Mutating a minibinder against a Devosiaceae STAS domain

The starting design is an 83-residue helical minibinder that lays its second and third helices against a STAS domain-containing protein from Devosiaceae. Every structure and every effect on binding described here comes from computation, not experiment.

The target sequence: MTGKREHTLVITGDAGIKSAAEVATGLKDALASYNKVCVDTRTLTAADISTVQSLLAARSSAAAQGKSLLMAVPLGVPLSAVLQAAGFLAASQVHRDFWIPSSDQP

The starting binder: SDELDEEDEEILEELEEIEEKSKSPEVKELAKKIRKTLKEMIKKEKELEELEGEDFEELKEIFKEGREKFLKAFAEAIEEINS

Predicted structure:
């Protein structure tokens, strides 16, 4: 637990509302164990807006603990489609950077 | 209880007003997307209640937090367009 490094949390399969408890638990456990968590969504088969809500809440929780939650690029196709439909890609640059971080960001 | 709560209704009304009354085509289009997305969020949160898991209270708080961050991003995007 102490002295921990980065961790990549892979979310796979259907990450929509029926899996919300598993998604939330996975994010919570990763943030309890690691100071920097990178979320890999490349193998998702489905996502919905609840997936986005869970990730935004996890980002906020990480920040409140002095920890870091990042999205691995590229985003899984189902998640990218949800974000585009929701208007997140038209949001401010700060919010776009969370979902599509530049190569210069940690 | 099973209907929109009062806060949700007020937010949806504000978004509809922005969509109808803004003079900026970009703001109108964004407000339309945000209003549609908020309705989807509310619908998914109600579906959570139907799943009857012991974790639903914790999940409701998680989803409420996500919705607040989503709405904050919208407010910031509007400021960016208007500046």
């Amino acid at each position: 637990m102490t002295g921990k490094r980065e961790h990549t949390l892979v979310i796979t399969g259907d990450a929509g509302i029926k899996s919300a408890a598993e998604v939330a638990t996975g994010l919570k456990d990763a943030l309890a164990s690691y100071n920097k968590v990178c979320v890999d969504t490349r193998t998702l088969t489905a996502a919905d807006i609840s997936t986005v809500q869970s990730l935004l809440a996890a980002r906020s929780s990480a920040a409140a603990q002095g920890k870091s939650l990042l999205m691995a690029v590229p985003l899984g196709v189902p998640l990218s489609a949800v974000l585009q439909a929701a208007g997140f890609l038209a949001a401010s640059q700060v919010h776009r950077d969370f979902w599509i971080p530049s190569s210069d960001q940690p | 209880s099973d209907e929109l709560d009062e806060e949700d209704e007020e937010i949806l009304e504000e978004l509809e007003e922005i969509e109808e009354k803004s003079k900026s085509p970009e703001v109108k289009e964004l407000a339309k997307k945000i209003r549609k997305t908020l309705k989807e969020m509310i619908k998914k949160e109600k579906e959570l209640e139907e799943l009857e898991g012991e974790d639903f209270e914790e999940l409701k708080e998680i989803f409420k937090e996500g919705r607040e961050k989503f709405l904050k991003a919208f407010a910031e995007a509007i400021e960016e367009i208007n500046s």

On the binder's helix 2, T37, E40, M41 and K44 gather around target I49, while K44 and L48 meet the target's loop residue I17. Helix 3 runs from target A20, A21 and K28, past Q53 and L56, to the loop carrying F88 and H95. All mutations are in the binder, and each mutant is built on and compared with the current lead, initially this design.

Is K33N a neutral change, given that this helix 2 lysine only grazes target Q84 through G87? Yes, it is predicted to be about neutral, and the lead stays. The asparagine just brushes target A86, so there seems to be little to lose here.

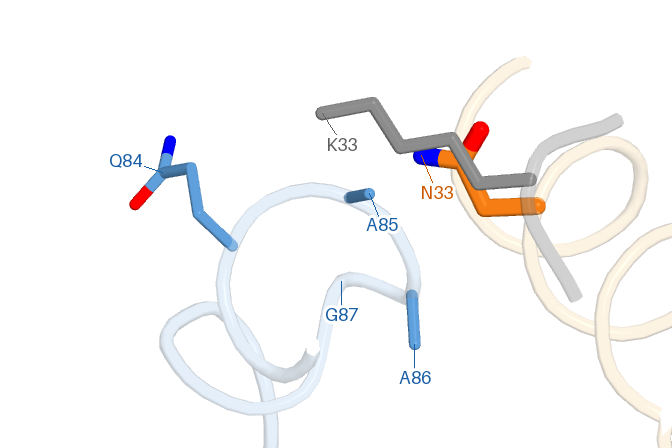
K33N beside target Q84 to G87, with the old side chain gray, the new one orange and target residues blue. Dashes in these pictures mark polar contacts in a single prediction; the text goes by what most predictions agree on, which may be fewer bonds.

E47, also on helix 2, makes only glancing contact with target I17. Is E47P predicted to be the better binder? No, it is predicted to be far worse, and it cannot be placed reliably on the target. Proline lacks the backbone hydrogen that a helix needs, so it probably distorts the stretch carrying binder K44 and L48.

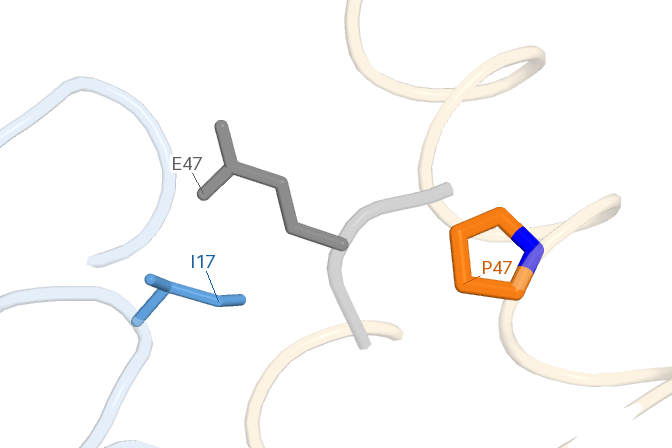
E47P near target I17, with the mutant laid onto the earlier design's pose.

F63 on helix 3 rests against target I17, A20, S50 and Q53, with a backbone hydrogen bond to Q53. Is the F63L mutant a stronger binder or a weaker one? A stronger one, by prediction, and it becomes the current lead. Leucine keeps the S50 and Q53 contacts and the hydrogen bond. It touches fewer residues, so contacts alone do not explain the gain; perhaps it fits more easily than the ring.

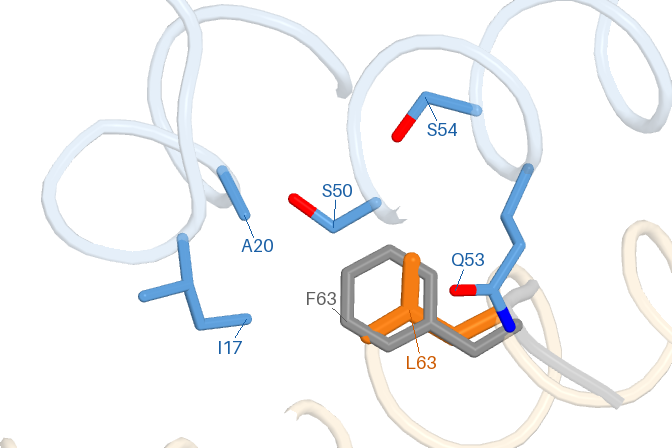
F63L among target I17, A20, S50, Q53 and S54.

Suppose we introduce E65P+E80V on helix 3, where E65 lies against target A57 and hydrogen bonds to S60, and E80 skims target S92 and Q93. What happens? Predicted binding weakens greatly. P65 only grazes target A57, and V80 target S92 and V94. Binder L63 loses its hydrogen bond, and binder K44 and A73 lose packing, although F70 gains target I49. Such scattered changes suggest a helix disturbed by proline, but the mutations are not tested separately.

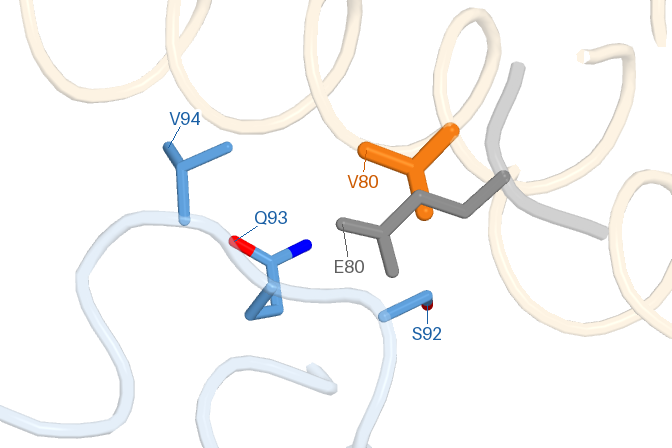
E80V beside target S92, Q93 and V94.

Does E58Y, which removes a salt bridge from helix 3 to target K28, sacrifice binding strength? No, predicted strength is preserved, and the lead is unchanged. Tyrosine lightly touches target A24 and K28, while binder I62 settles against target S54. The salt bridge may be worth little, or the new packing may offset its loss.

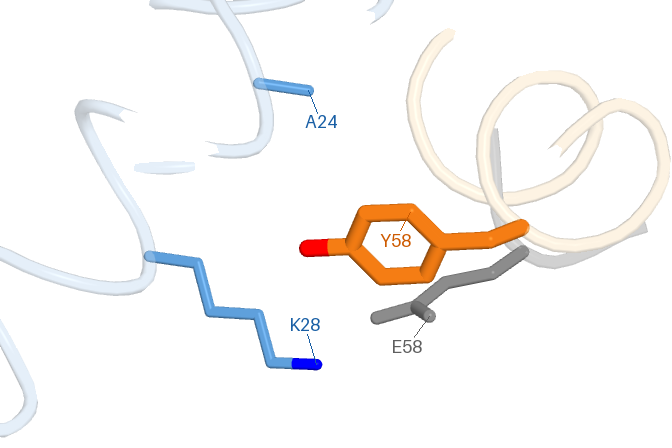
E58Y beside target A24 and K28.

Binder K44 lies along target I17, D48 and I49 and forms a salt bridge with D48, while G66 on helix 3 grazes target Q53, L56 and A57. Is K44H+G66A neutral? No, it is predicted to be severely detrimental, leaving no dependable binding pose. Histidine may fit poorly where a flexible lysine lay, or alanine's methyl group may crowd the facing target helix. Either mutation could be responsible.

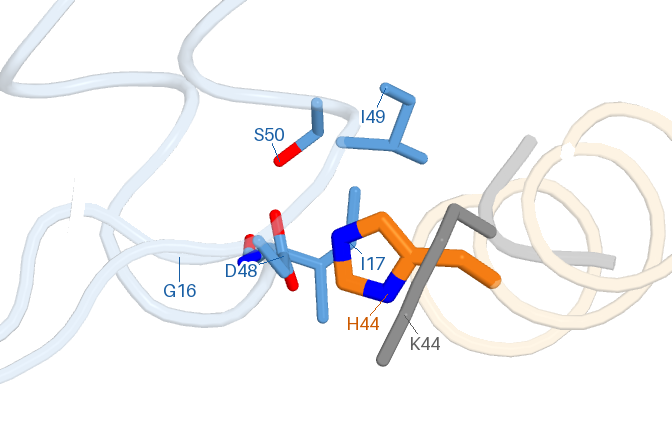
K44H near target I17, D48 and I49, with the mutant laid onto the earlier design's pose.

Is L63V a better binder, with valine replacing the leucine that sits against target S50 and Q53? No, it is predicted to be far worse. Valine keeps the packing and backbone hydrogen bond with Q53 but loses S50, and a new contact between binder A73 and target F88 does not compensate. Valine is probably too short, and its branching next to the backbone suits a helix less well.

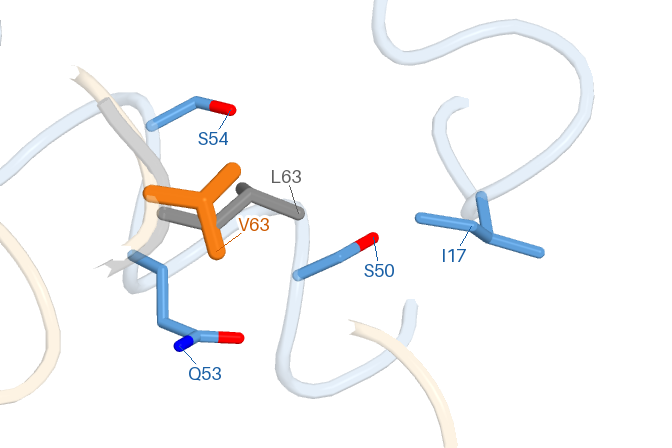
L63V among target I17, S50, Q53 and S54.

L59 on helix 3 covers target A20 and A21. Which better describes L59Y, stronger than the current lead or weaker? Neither; its computed binding is about equivalent, so leucine stays. Tyrosine shifts the contact to target A21 and A24, suggesting that this alanine patch can be covered in more than one way.

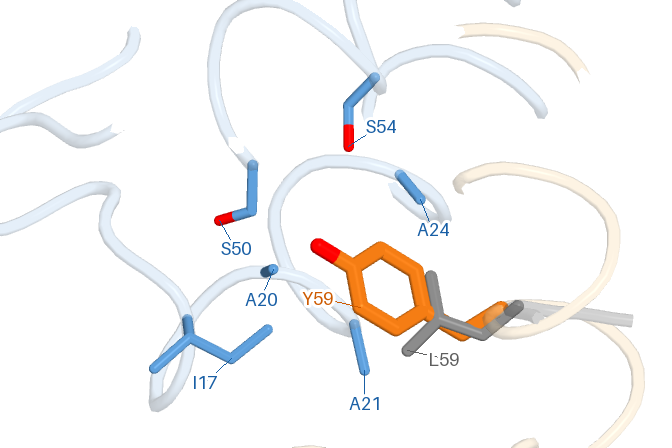
L59Y facing target A20, A21 and A24.

Suppose E45H+E58F replaces two glutamates, one on helix 2 that hydrogen bonds to target Q53 and one that pairs with target K28. What happens to binding? Little change is predicted, and neither mutation is kept. H45 has no lasting target contact, while F58 leans on target A24 and K28. Both polar interactions look dispensable, though the ring's packing may repay some of the loss.

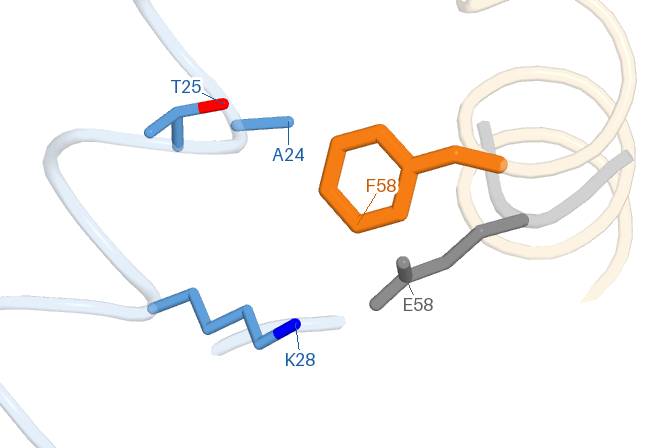
E58F beside target A24, T25 and K28.

Does F70E cost binding strength, when this helix 3 phenylalanine rests on target F88? Yes, the predicted cost is large. The glutamate finds several target partners: packing with L56, a salt bridge with R59, a hydrogen bond to S60 and a backbone hydrogen bond to H95. Binder K33 and T37 gain contacts too. But binder L63 loses target S50, and E65 loses target A57 and S60. A charge at this hydrophobic spot apparently shifts the binder into a poorer arrangement.

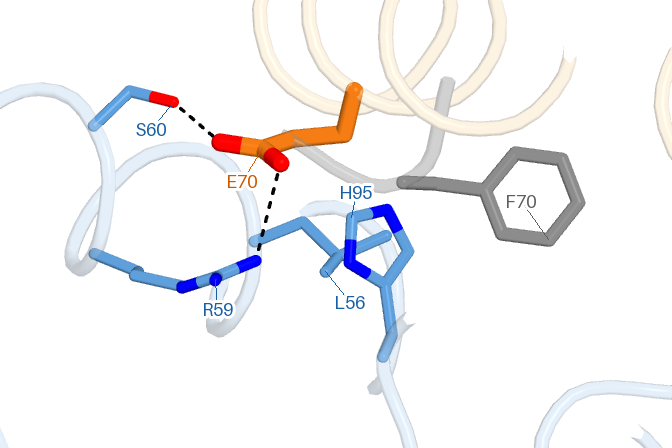
F70E with target L56, R59, S60 and H95, the old binder laid onto the new pose.

K44N+E52D changes the lysine that meets target I17, D48 and I49, along with a loop glutamate that has no regular target partner. Is this neutral? Yes, in the prediction, so the lead stands. N44 keeps only target I17, and D52 remains free. Binder E45 loses its hydrogen bond and E40 sits near the like-charged target D48, but binder K33 and F70 gain packing against target A86. Gains and losses plausibly cancel.

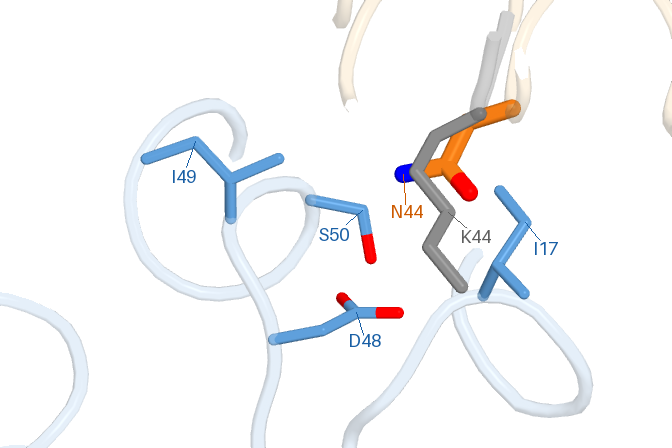
K44N beside target I17, D48, I49 and S50.

Is K44N+F70Y the better binder, pairing that same lysine mutation with a hydroxyl on the ring that meets target F88? Yes, it is predicted to be better, and both mutations enter the current lead. Y70 keeps F88, presses against target A86 and hydrogen bonds to its backbone, while binder K33 bonds to the backbone of target Q84. Binder N44, E40 and E45 behave as in the previous mutant. That comparison points to tyrosine, which seems to add a polar anchor without surrendering aromatic packing.

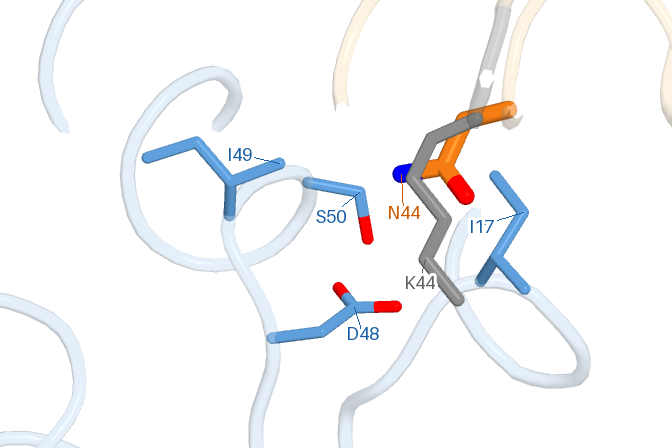
K44N, from K44N+F70Y, with target I17, D48, I49 and S50.

Binder K33 now bonds to target Q84, and F74 on helix 3 lies over target G87 and F88. Is K33S+F74K stronger or weaker? Neither, as modelled, and it is set aside. S33 merely skims target A85 to G87, while K74 keeps F88 and hydrogen bonds to the G87 backbone. Lysine's long carbon chain may stand in for the ring, with one hydrogen bond traded for another.

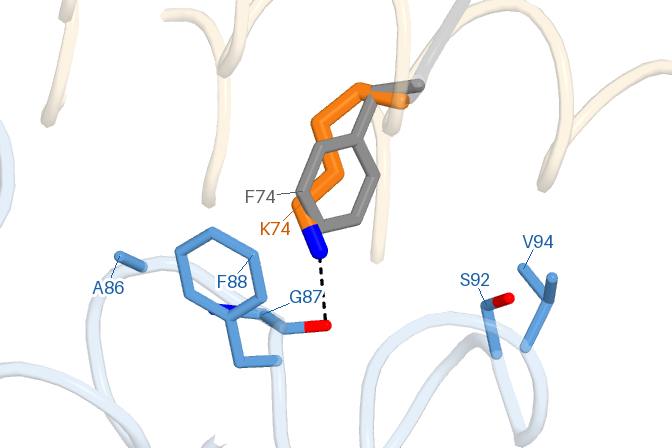
F74K beside target A86, G87, F88 and V94.

Suppose we make E58R+K69L on helix 3, where E58 pairs with target K28 and K69 only brushes target L56, S60 and H95. What follows? Binding is expected to improve, and this becomes the current lead. R58 hydrogen bonds to target T25 despite the nearby positive charge of K28, and L69 nestles against target L56. The hydrogen bond and the hydrophobic contact could each help, and their shares cannot be separated.

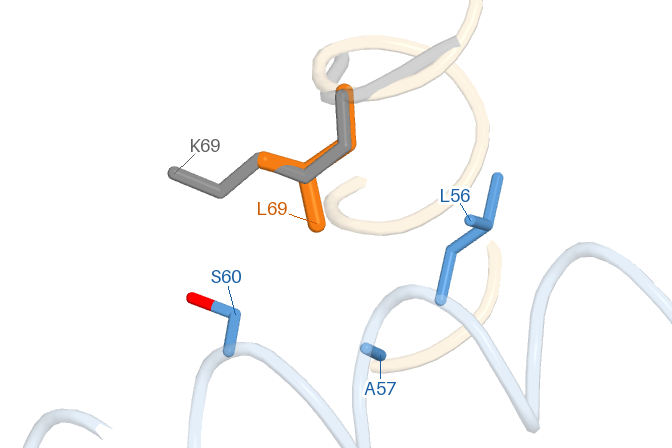
K69L facing target L56, A57 and S60.

Does K33G+K72E sacrifice strength, given that K33 bonds to the backbone of target Q84 and K72 on helix 3 has no steady partner? Yes, predicted binding falls. G33 just grazes target A85, and E72 stays unengaged. Serine also gave up that bond with little net effect, so glycine's tendency to loosen a helix may matter more, though the charge reversal could contribute.

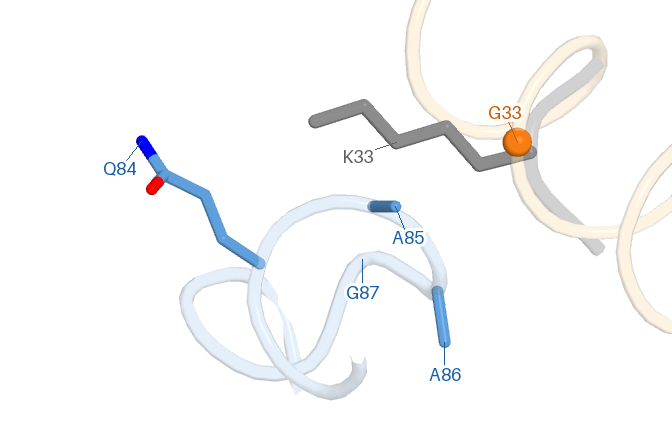
K33G beside target Q84, A85, A86 and G87.

Is K33G+I62T neutral, removing the same lysine along with a helix 3 isoleucine that lightly touches target A24, Q53, S54 and A57? No, it is predicted to be detrimental. G33 again only grazes target A85, while T62 sits against target S54. Glycine is common to both weakened mutants, making it the likelier cause, although it is not tested alone.

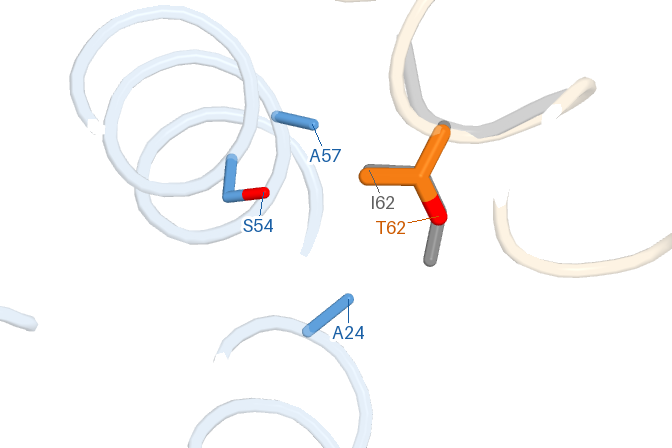
I62T beside target A24, S54 and A57.

Binder L59 covers target A20 and A21, and L63 meets target S50 and Q53. Does L59F+L63H make a better binder? No, it is predicted to be worse. The contacts do not explain this: all are retained, F59 adds target A24, and H63 adds a hydrogen bond to Q53. Since position 59 tolerated tyrosine, the cost of partly burying a polar histidine at 63 is a reasonable suspect.

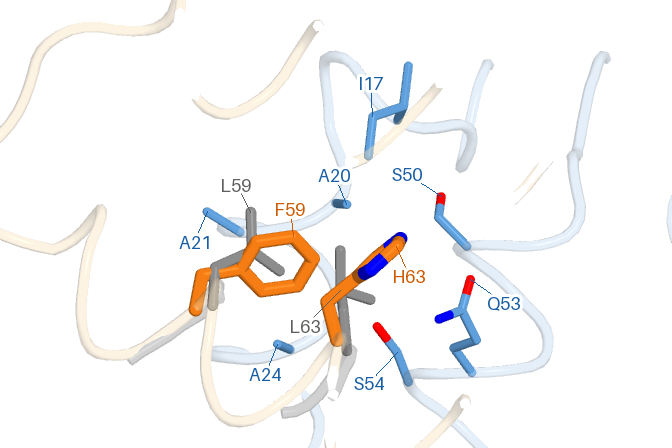
L59F and L63H with target A20, A21, A24, S50 and Q53.

Binder N44 rests on target I17, and G66 skims target Q53, L56 and A57. Is N44F+G66N stronger than the current lead or weaker? Much weaker, by prediction, with no trustworthy pose. As with K44H+G66A, a ring at 44 arrives together with a side chain at 66. The helices may need glycine to approach closely, but a poor fit at 44 remains possible.

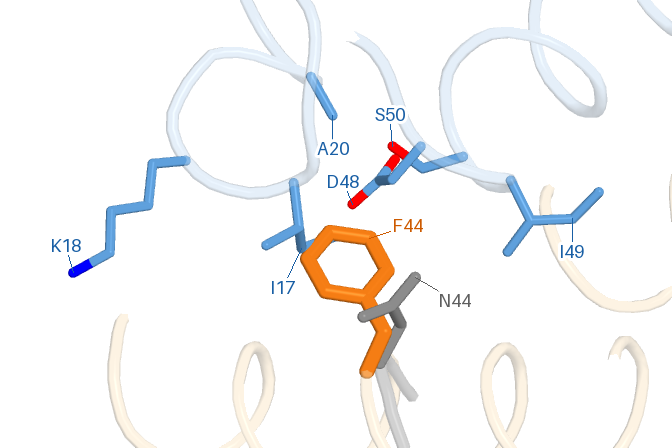
N44F near target I17, D48 and I49, with the mutant laid onto the earlier design's pose.

Suppose L59S+F74M replaces the leucine over target A20 and A21 and the phenylalanine over target G87, F88 and V94. What happens? Predicted binding hardly changes, and the lead is retained. S59 hydrogen bonds to the backbone of target A21, and M74 keeps G87 and F88. Binder L30 picks up target G87 and A90, and K33 picks up target A85, while binder E65 loses its bond to target S60. These exchanges appear to balance.

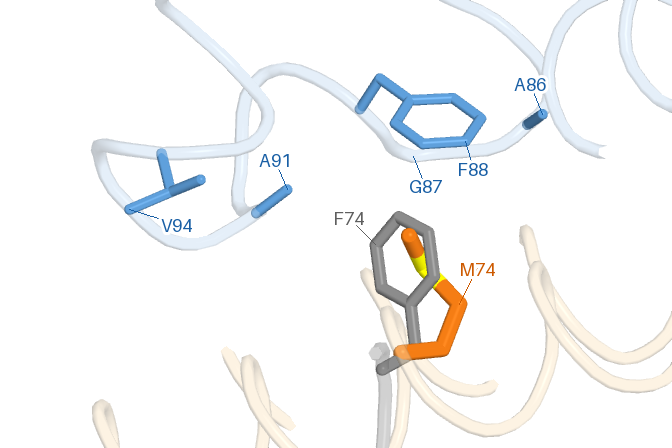
F74M beside target G87, F88, A91 and V94.

The best design overall carries K44N+E58R+F63L+K69L+F70Y. It is predicted to bind far better than the start, and its interface is modelled with confidence.

Its sequence: SDELDEEDEEILEELEEIEEKSKSPEVKELAKKIRKTLKEMIKNEKELEELEGEDFERLKEILKEGRELYLKAFAEAIEEINS

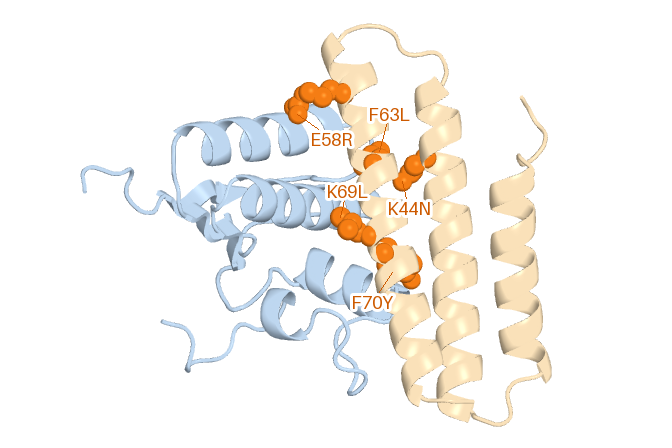
The final complex, with the target pale blue, the binder pale orange and side chains that differ from the start as orange spheres.

So what does this target want? The predictions favor two intact helices with a largely hydrophobic face. On helix 2, binder T37 and M41 cover target I49, and N44 and L48 cover target I17. On helix 3, they favor leucine at 63, against target S50 and Q53, over both the larger phenylalanine and the shorter valine. At 70 they favor an aromatic ring against target F88, preferably tyrosine, which can also bond to the backbone of target A86. Leucine at 69 against target L56 and arginine at 58 reaching target T25 are favored as a pair.

Binder positions 58, 59 and 74 accept varied side chains, and the salt bridges to target K28 and D48 appear replaceable. The predictions argue against proline within either contact helix, a negative charge at 70, and probably glycine at 33 and histidine at 63. They also disfavor combining a ring at 44 with the loss of glycine at 66, so keeping N44 and G66 is the cautious choice.